Researcher: The target is a BON domain-containing protein from Aquitalea sp. LB_tupeE, possibly just one domain of it: MGSHAIIAHAEDAPVSDEQLASNVKNALDSDPELKALNLHVVSKKQEVTIDGKMTDDQQMYKAGVIAEKVPGVKFVINNMNM

The starting antibody Fv, with heavy (HC) and light (LC) chains each numbered sequentially, is: VH: EVQLQQSGTVLARPGTSVKMSCKASGYTFTNAFMHWVKQRPGQGLEWIGSINPKNGVTNYKQKFKGKAKLTAVTSASTAYMEVNSLTNEDSAVYYCTRTRASGALKYWGQGTLVTVSA VL: DIQMTQTTSSLSASLGDRVTIGCRASQDIRGFLNWYQQKPDGAVRLLIYYENLLASGVPSRFSGSGSGTHFSLTISNLEQEDIGTYFCHQNYLSPLTFGSGTKLEIK

Modeller: Every structure and outcome here comes from computer prediction, with nothing measured at the bench.

Researcher: What does HC A32->F do in the first round?

Modeller: It is expected to help, and it becomes part of the parent sequence, the best design so far. The alanine in CDR-H1 has no consistent contact, whereas phenylalanine reaches F75 on a target strand. Pairing two aromatic rings probably buries more nonpolar surface.

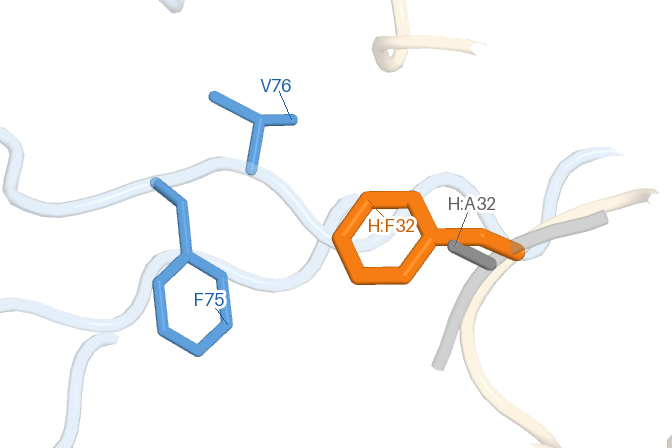
HC A32->F beside target F75 and V76, with the old side chain gray, the new one orange and target residues blue. These views use one predicted model apiece and draw its polar contacts as dashes; the text goes by what most predictions agree on, which may be fewer bonds.

Researcher: And LC Y50->L, in CDR-L2?

Modeller: Computed binding goes down sharply, so the parent sequence stays. Tyrosine rests against V65 on the target's helix, but with leucine the model cannot place the antibody reliably. Being hydrophobic is apparently not enough here.

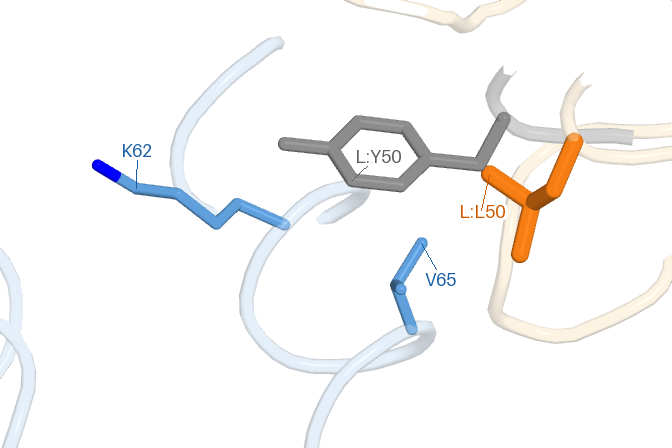
LC Y50->L with target K62 and V65.

Researcher: How about HC F32->I/LC Y50->H?

Modeller: The pair is far less likely to bind, by the model, and is dropped. It replaces the rings that meet target F75 and V65, and no dependable binding arrangement emerges. This round cannot say which substitution is responsible.

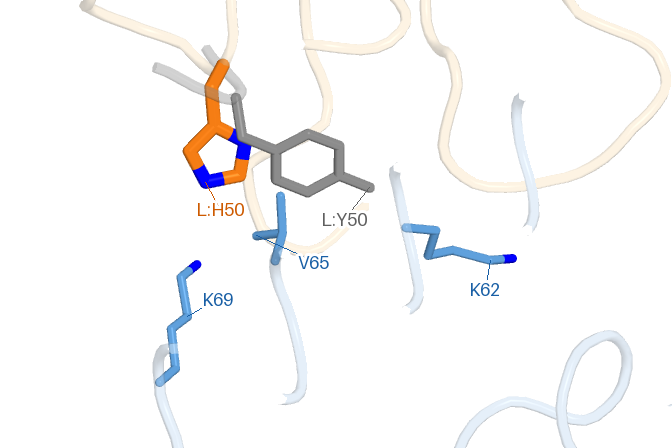
LC Y50->H with target K62, V65 and K69.

Researcher: What happens with HC N31->H/R100->A?

Modeller: The predicted effect is positive, and both are carried forward. Histidine lies against target I77, as asparagine did. In CDR-H3, alanine gives up arginine's salt bridge to target E68 and only grazes that residue. Elsewhere, LC Y92 gains a backbone hydrogen bond to target Q58, while HC K54 loses its hydrogen bond to target N79. Neither substitution can take sole credit, but the salt bridge seems dispensable.

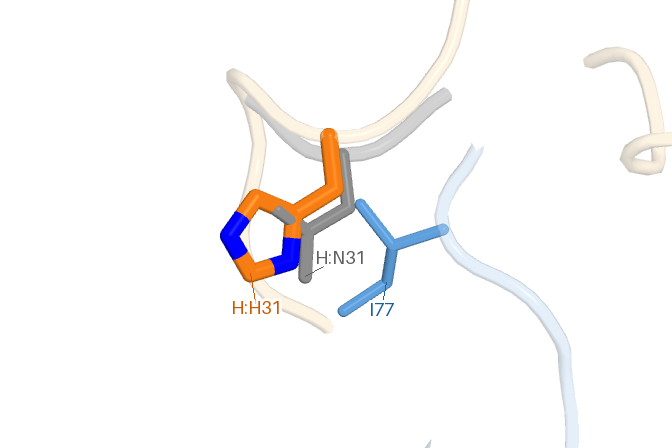
HC N31->H with target I77.

Researcher: Next is HC F32->Y/LC Y50->R.

Modeller: That design is predicted to bind more weakly, so we keep the parent sequence. The antibody docks differently, with HC Y32 off target F75 and just brushing target Y61. LC R50 still meets target V65 but brings a positive charge near target K69. Either the lost ring contact or the repulsion could contribute.

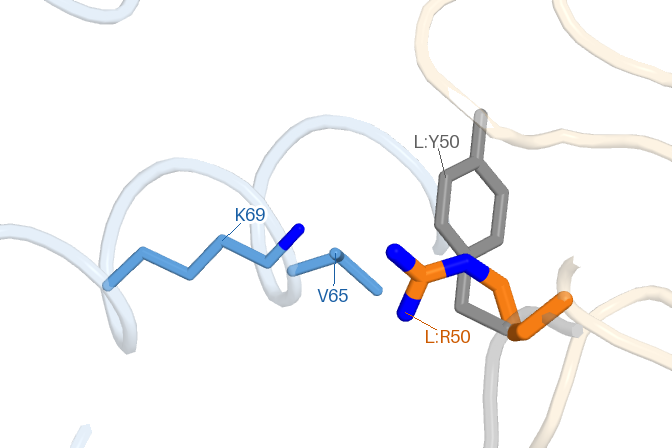
LC Y50->R with target V65 and K69.

Researcher: What about LC L96->W, in CDR-L3?

Modeller: Computed binding goes up, and the tryptophan joins the parent sequence. Leucine makes no lasting contact, while the larger indole ring settles against Y61 on the target's helix. As at HC 32, the gain plausibly comes from reaching a target aromatic that the smaller residue missed.

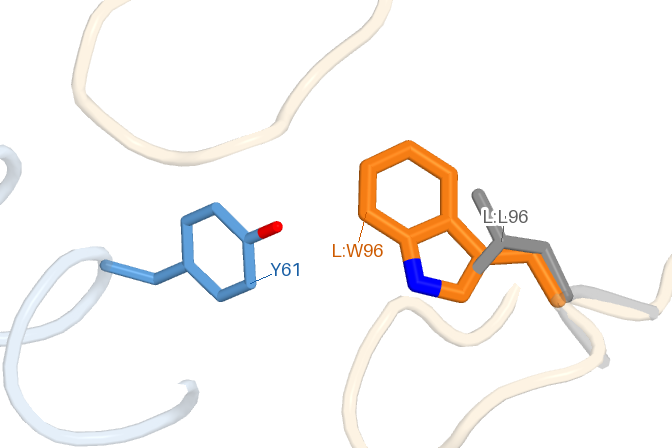
LC L96->W with target Y61.

Researcher: And HC T99->A/LC E51->A?

Modeller: Together they are expected to help, and both are kept. Neither position, in CDR-H3 and CDR-L2 respectively, holds a contact with the target before or after, so contacts don't explain this. An effect on loop shape is conceivable, but that is a guess.

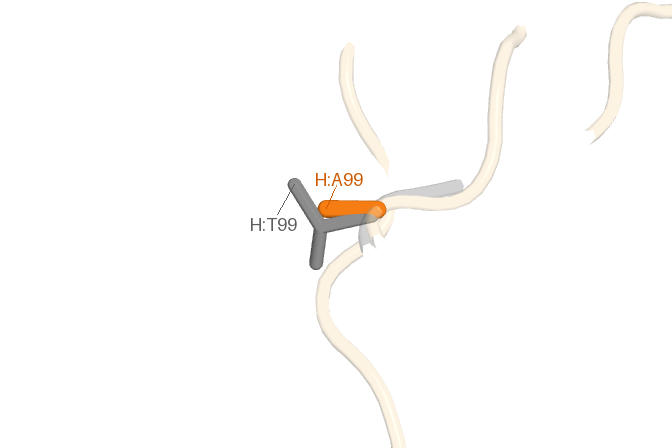
HC T99->A, with no target residue near enough to draw.

Researcher: How does HC S102->T/LC N91->T fare?

Modeller: The predicted effect is strongly negative, and neither is kept. HC 102 still sits against target V65, and LC 91 trades a faint touch on target Y61 for one on target K62. But the antibody shifts, losing the backbone hydrogen bonds from HC A101 to target E68 and LC Y92 to target Q58, along with LC L53's contact with target K69. Threonine's branch may fit poorly at either site, or both.

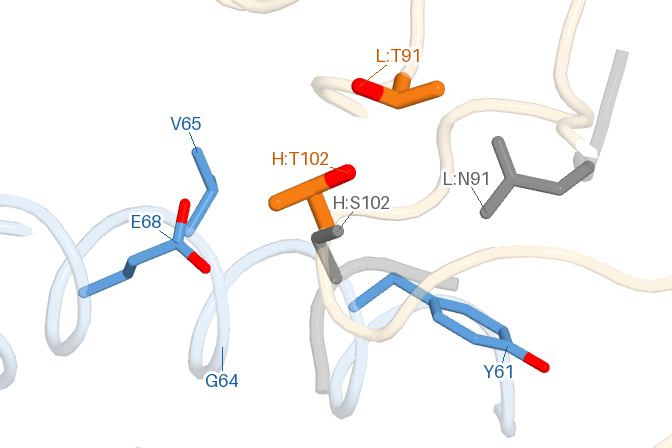
HC S102->T/LC N91->T with target Y61, G64, V65 and E68.

Researcher: Suppose we take LC Y50->D/N91->Q.

Modeller: It is predicted to bind much more weakly, leaving the parent sequence in place. In a different docking arrangement, glutamine contacts and hydrogen-bonds to target Q58, while aspartate hardly reaches target V65. A short, charged side chain is a poor partner for valine, though the two substitutions' effects can't be separated.

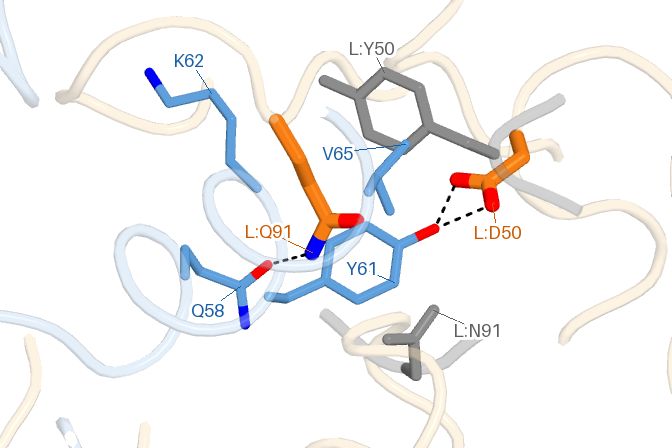
LC Y50->D/N91->Q with target Q58, Y61, K62 and V65.

Researcher: What about HC F29->L/LC L93->S?

Modeller: Computed binding is about the same, so the parent sequence stands. HC 29 has no regular target contact with either residue, and LC 93 loses only a glancing one with target Q58. Both seem peripheral.

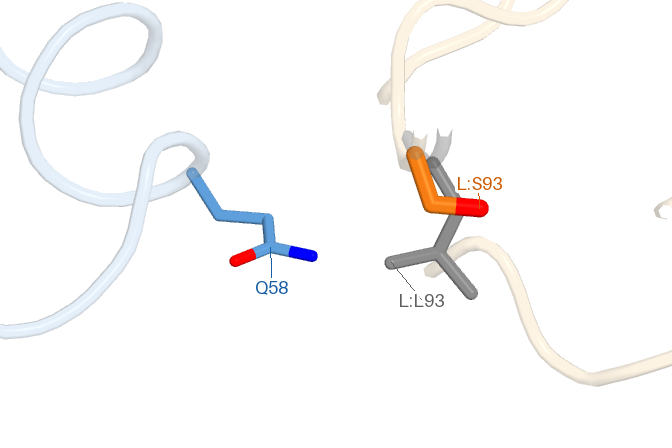
LC L93->S with target Q58.

Researcher: And LC Y50->H on its own?

Modeller: The predicted effect is neutral, and tyrosine stays. Histidine keeps the contact with target V65, suggesting that another flat aromatic ring can serve. That casts suspicion on HC F32->I in the earlier pairing, although the parent sequence has changed since then.

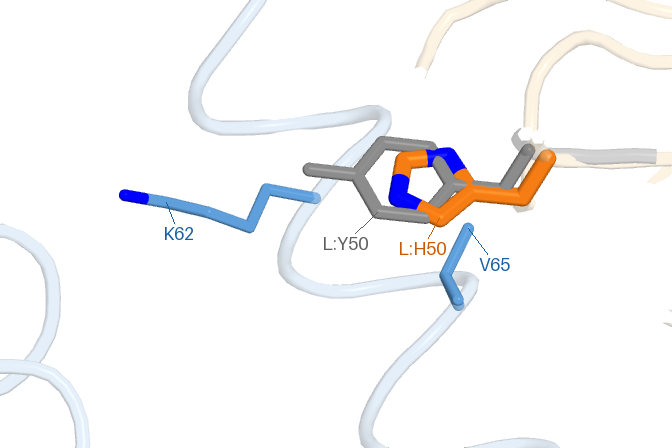
LC Y50->H with target K62 and V65.

Researcher: What does LC F32->N do, in CDR-L1?

Modeller: It is expected to hurt and is not adopted. Phenylalanine lies across target Q58, Y61 and K62, whereas asparagine only skims Y61. A small amide probably cannot cover that stretch of helix as a broad ring does.

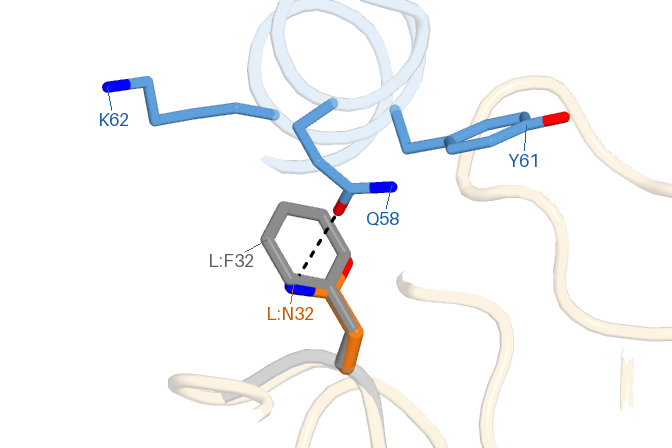
LC F32->N with target Q58, Y61 and K62.

Researcher: How about LC N91->R?

Modeller: By the model, it is much less likely to bind, so asparagine remains. In place of a light touch on target Y61, arginine forms a salt bridge with target D56 and leans on target Q58, but the antibody moves. Every design that changes this position sits differently and is predicted to do far worse, so the fit may depend on asparagine's shape. Only arginine appears alone, however.

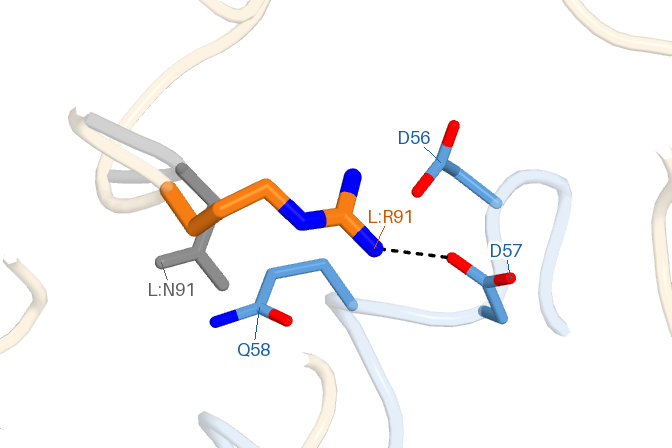
LC N91->R with target D56, D57 and Q58, the earlier binder overlaid on the new pose.

Researcher: And HC S102->D?

Modeller: Computed binding falls steeply, and we keep serine. Serine nestles against target V65, while aspartate makes only marginal contact with target Y61 and V65 in another docking arrangement. Burying a charge beside valine is probably costly. Given the threonine design too, the site may also have little spare room.

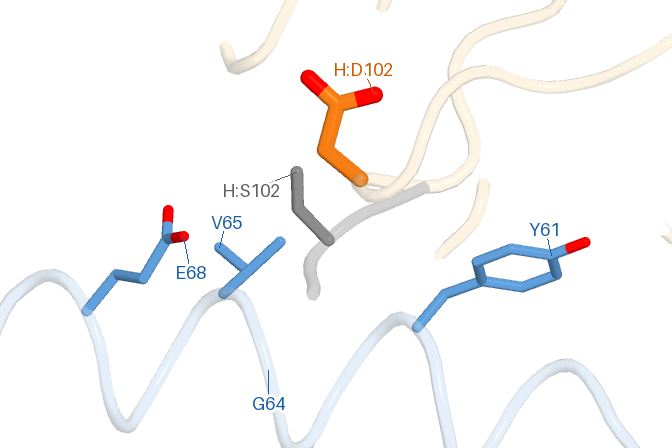
HC S102->D with target Y61, G64, V65 and E68.

Researcher: What happens with HC H31->F?

Modeller: It is predicted to bind about as tightly, so histidine is retained. Phenylalanine keeps the contact with target I77 and adds one with target F75. The extra contact brings no clear predicted gain, perhaps because HC F32 already covers that ring.

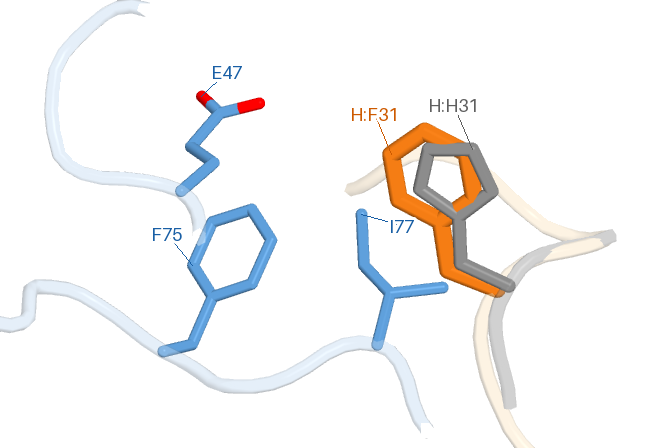
HC H31->F with target E47, F75 and I77.

Researcher: What about LC Y49->T, in the framework?

Modeller: It is expected neither to help nor to hurt, and the parent sequence is unchanged. Tyrosine only brushes target V65 and E68, and threonine loses those touches. This ring seems to matter much less than its neighbour at LC 50.

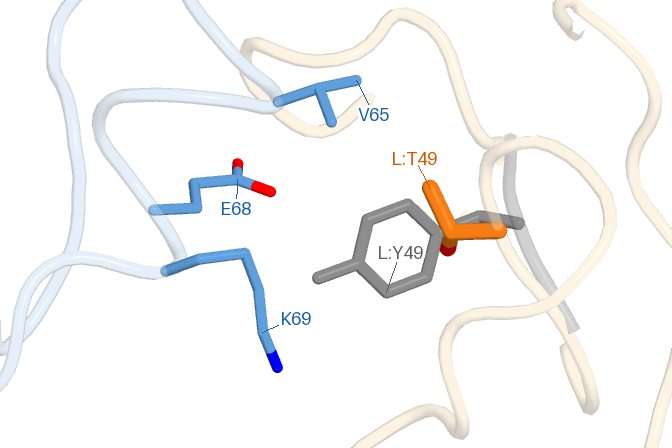
LC Y49->T with target V65, E68 and K69.

Researcher: And LC R30->I/L93->G?

Modeller: Computed binding hardly moves, so neither is taken up. Isoleucine removes a positive charge near target K62, glycine gives up a slight touch on target Q58, and neither forms a stable contact. The apparent repulsion may be mild, as it often is between flexible side chains in water.

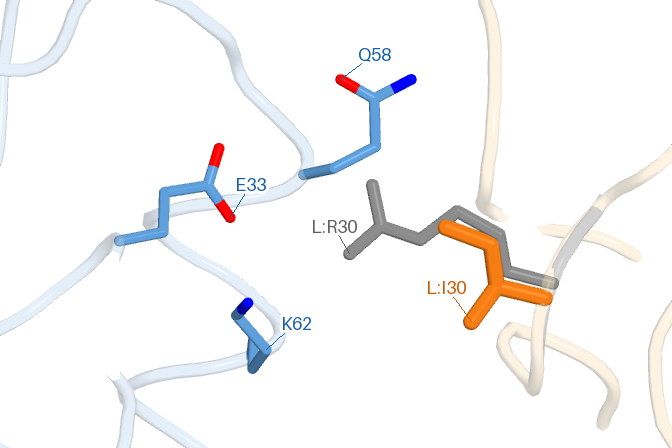
LC R30->I with target E33, Q58 and K62.

Researcher: How does LC Y50->M fare?

Modeller: The predicted effect is negative, and tyrosine is kept. Methionine still meets target V65, but HC S102 loses its own contact with that valine. A flat ring may hold both chains in place around it better than a flexible side chain does.

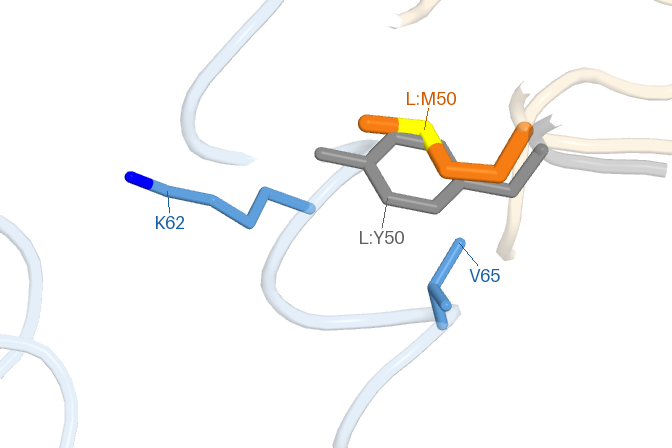
LC Y50->M with target K62 and V65.

Researcher: Which design comes out best overall?

Modeller: The one with HC N31->H/A32->F/T99->A/R100->A and LC E51->A/L96->W. It is predicted to bind far more tightly than the starting antibody, and the model is confident about its interface. Its sequence is: VH: EVQLQQSGTVLARPGTSVKMSCKASGYTFTHFFMHWVKQRPGQGLEWIGSINPKNGVTNYKQKFKGKAKLTAVTSASTAYMEVNSLTNEDSAVYYCTRAAASGALKYWGQGTLVTVSA VL: DIQMTQTTSSLSASLGDRVTIGCRASQDIRGFLNWYQQKPDGAVRLLIYYANLLASGVPSRFSGSGSGTHFSLTISNLEQEDIGTYFCHQNYLSPWTFGSGTKLEIK

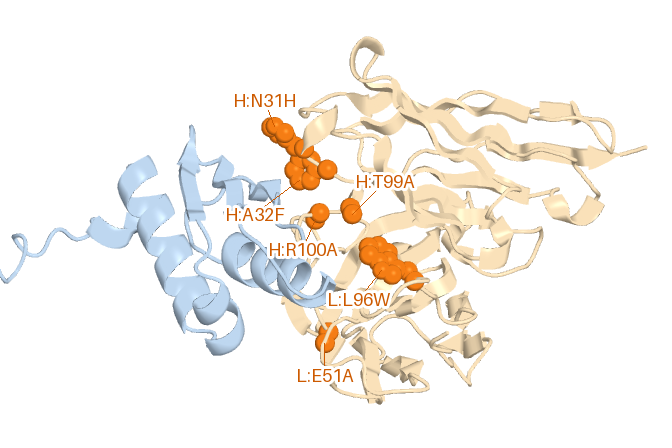
The whole final complex, with the target pale blue, the binder pale orange and side chains that differ from the start as orange spheres.

Researcher: So what does this target want from a binder?

Modeller: The predictions favor aromatic rings over its helix and strand. On the helix, LC F32 covers target Q58, Y61 and K62, LC W96 meets target Y61, and tyrosine or histidine at LC 50 covers target V65, with LC L53 against target K69. On the strand, HC F32 meets target F75, and histidine or phenylalanine at HC 31 lies against target I77.

They also favor small, uncharged residues in CDR-H3, with HC S102 against target V65 and HC A101 against target V76, and asparagine at LC 91. Backbone hydrogen bonds from HC A101 to target E68 and LC Y92 to target Q58 complete the modelled interface. LC 30, 49 and 93 and HC 29 look tolerant of change.

The predictions argue against giving up the rings at LC 32, LC 50 or, less certainly, HC 32, against putting charge beside target V65, and against adding a salt bridge or hydrogen bond that moves the antibody out of position.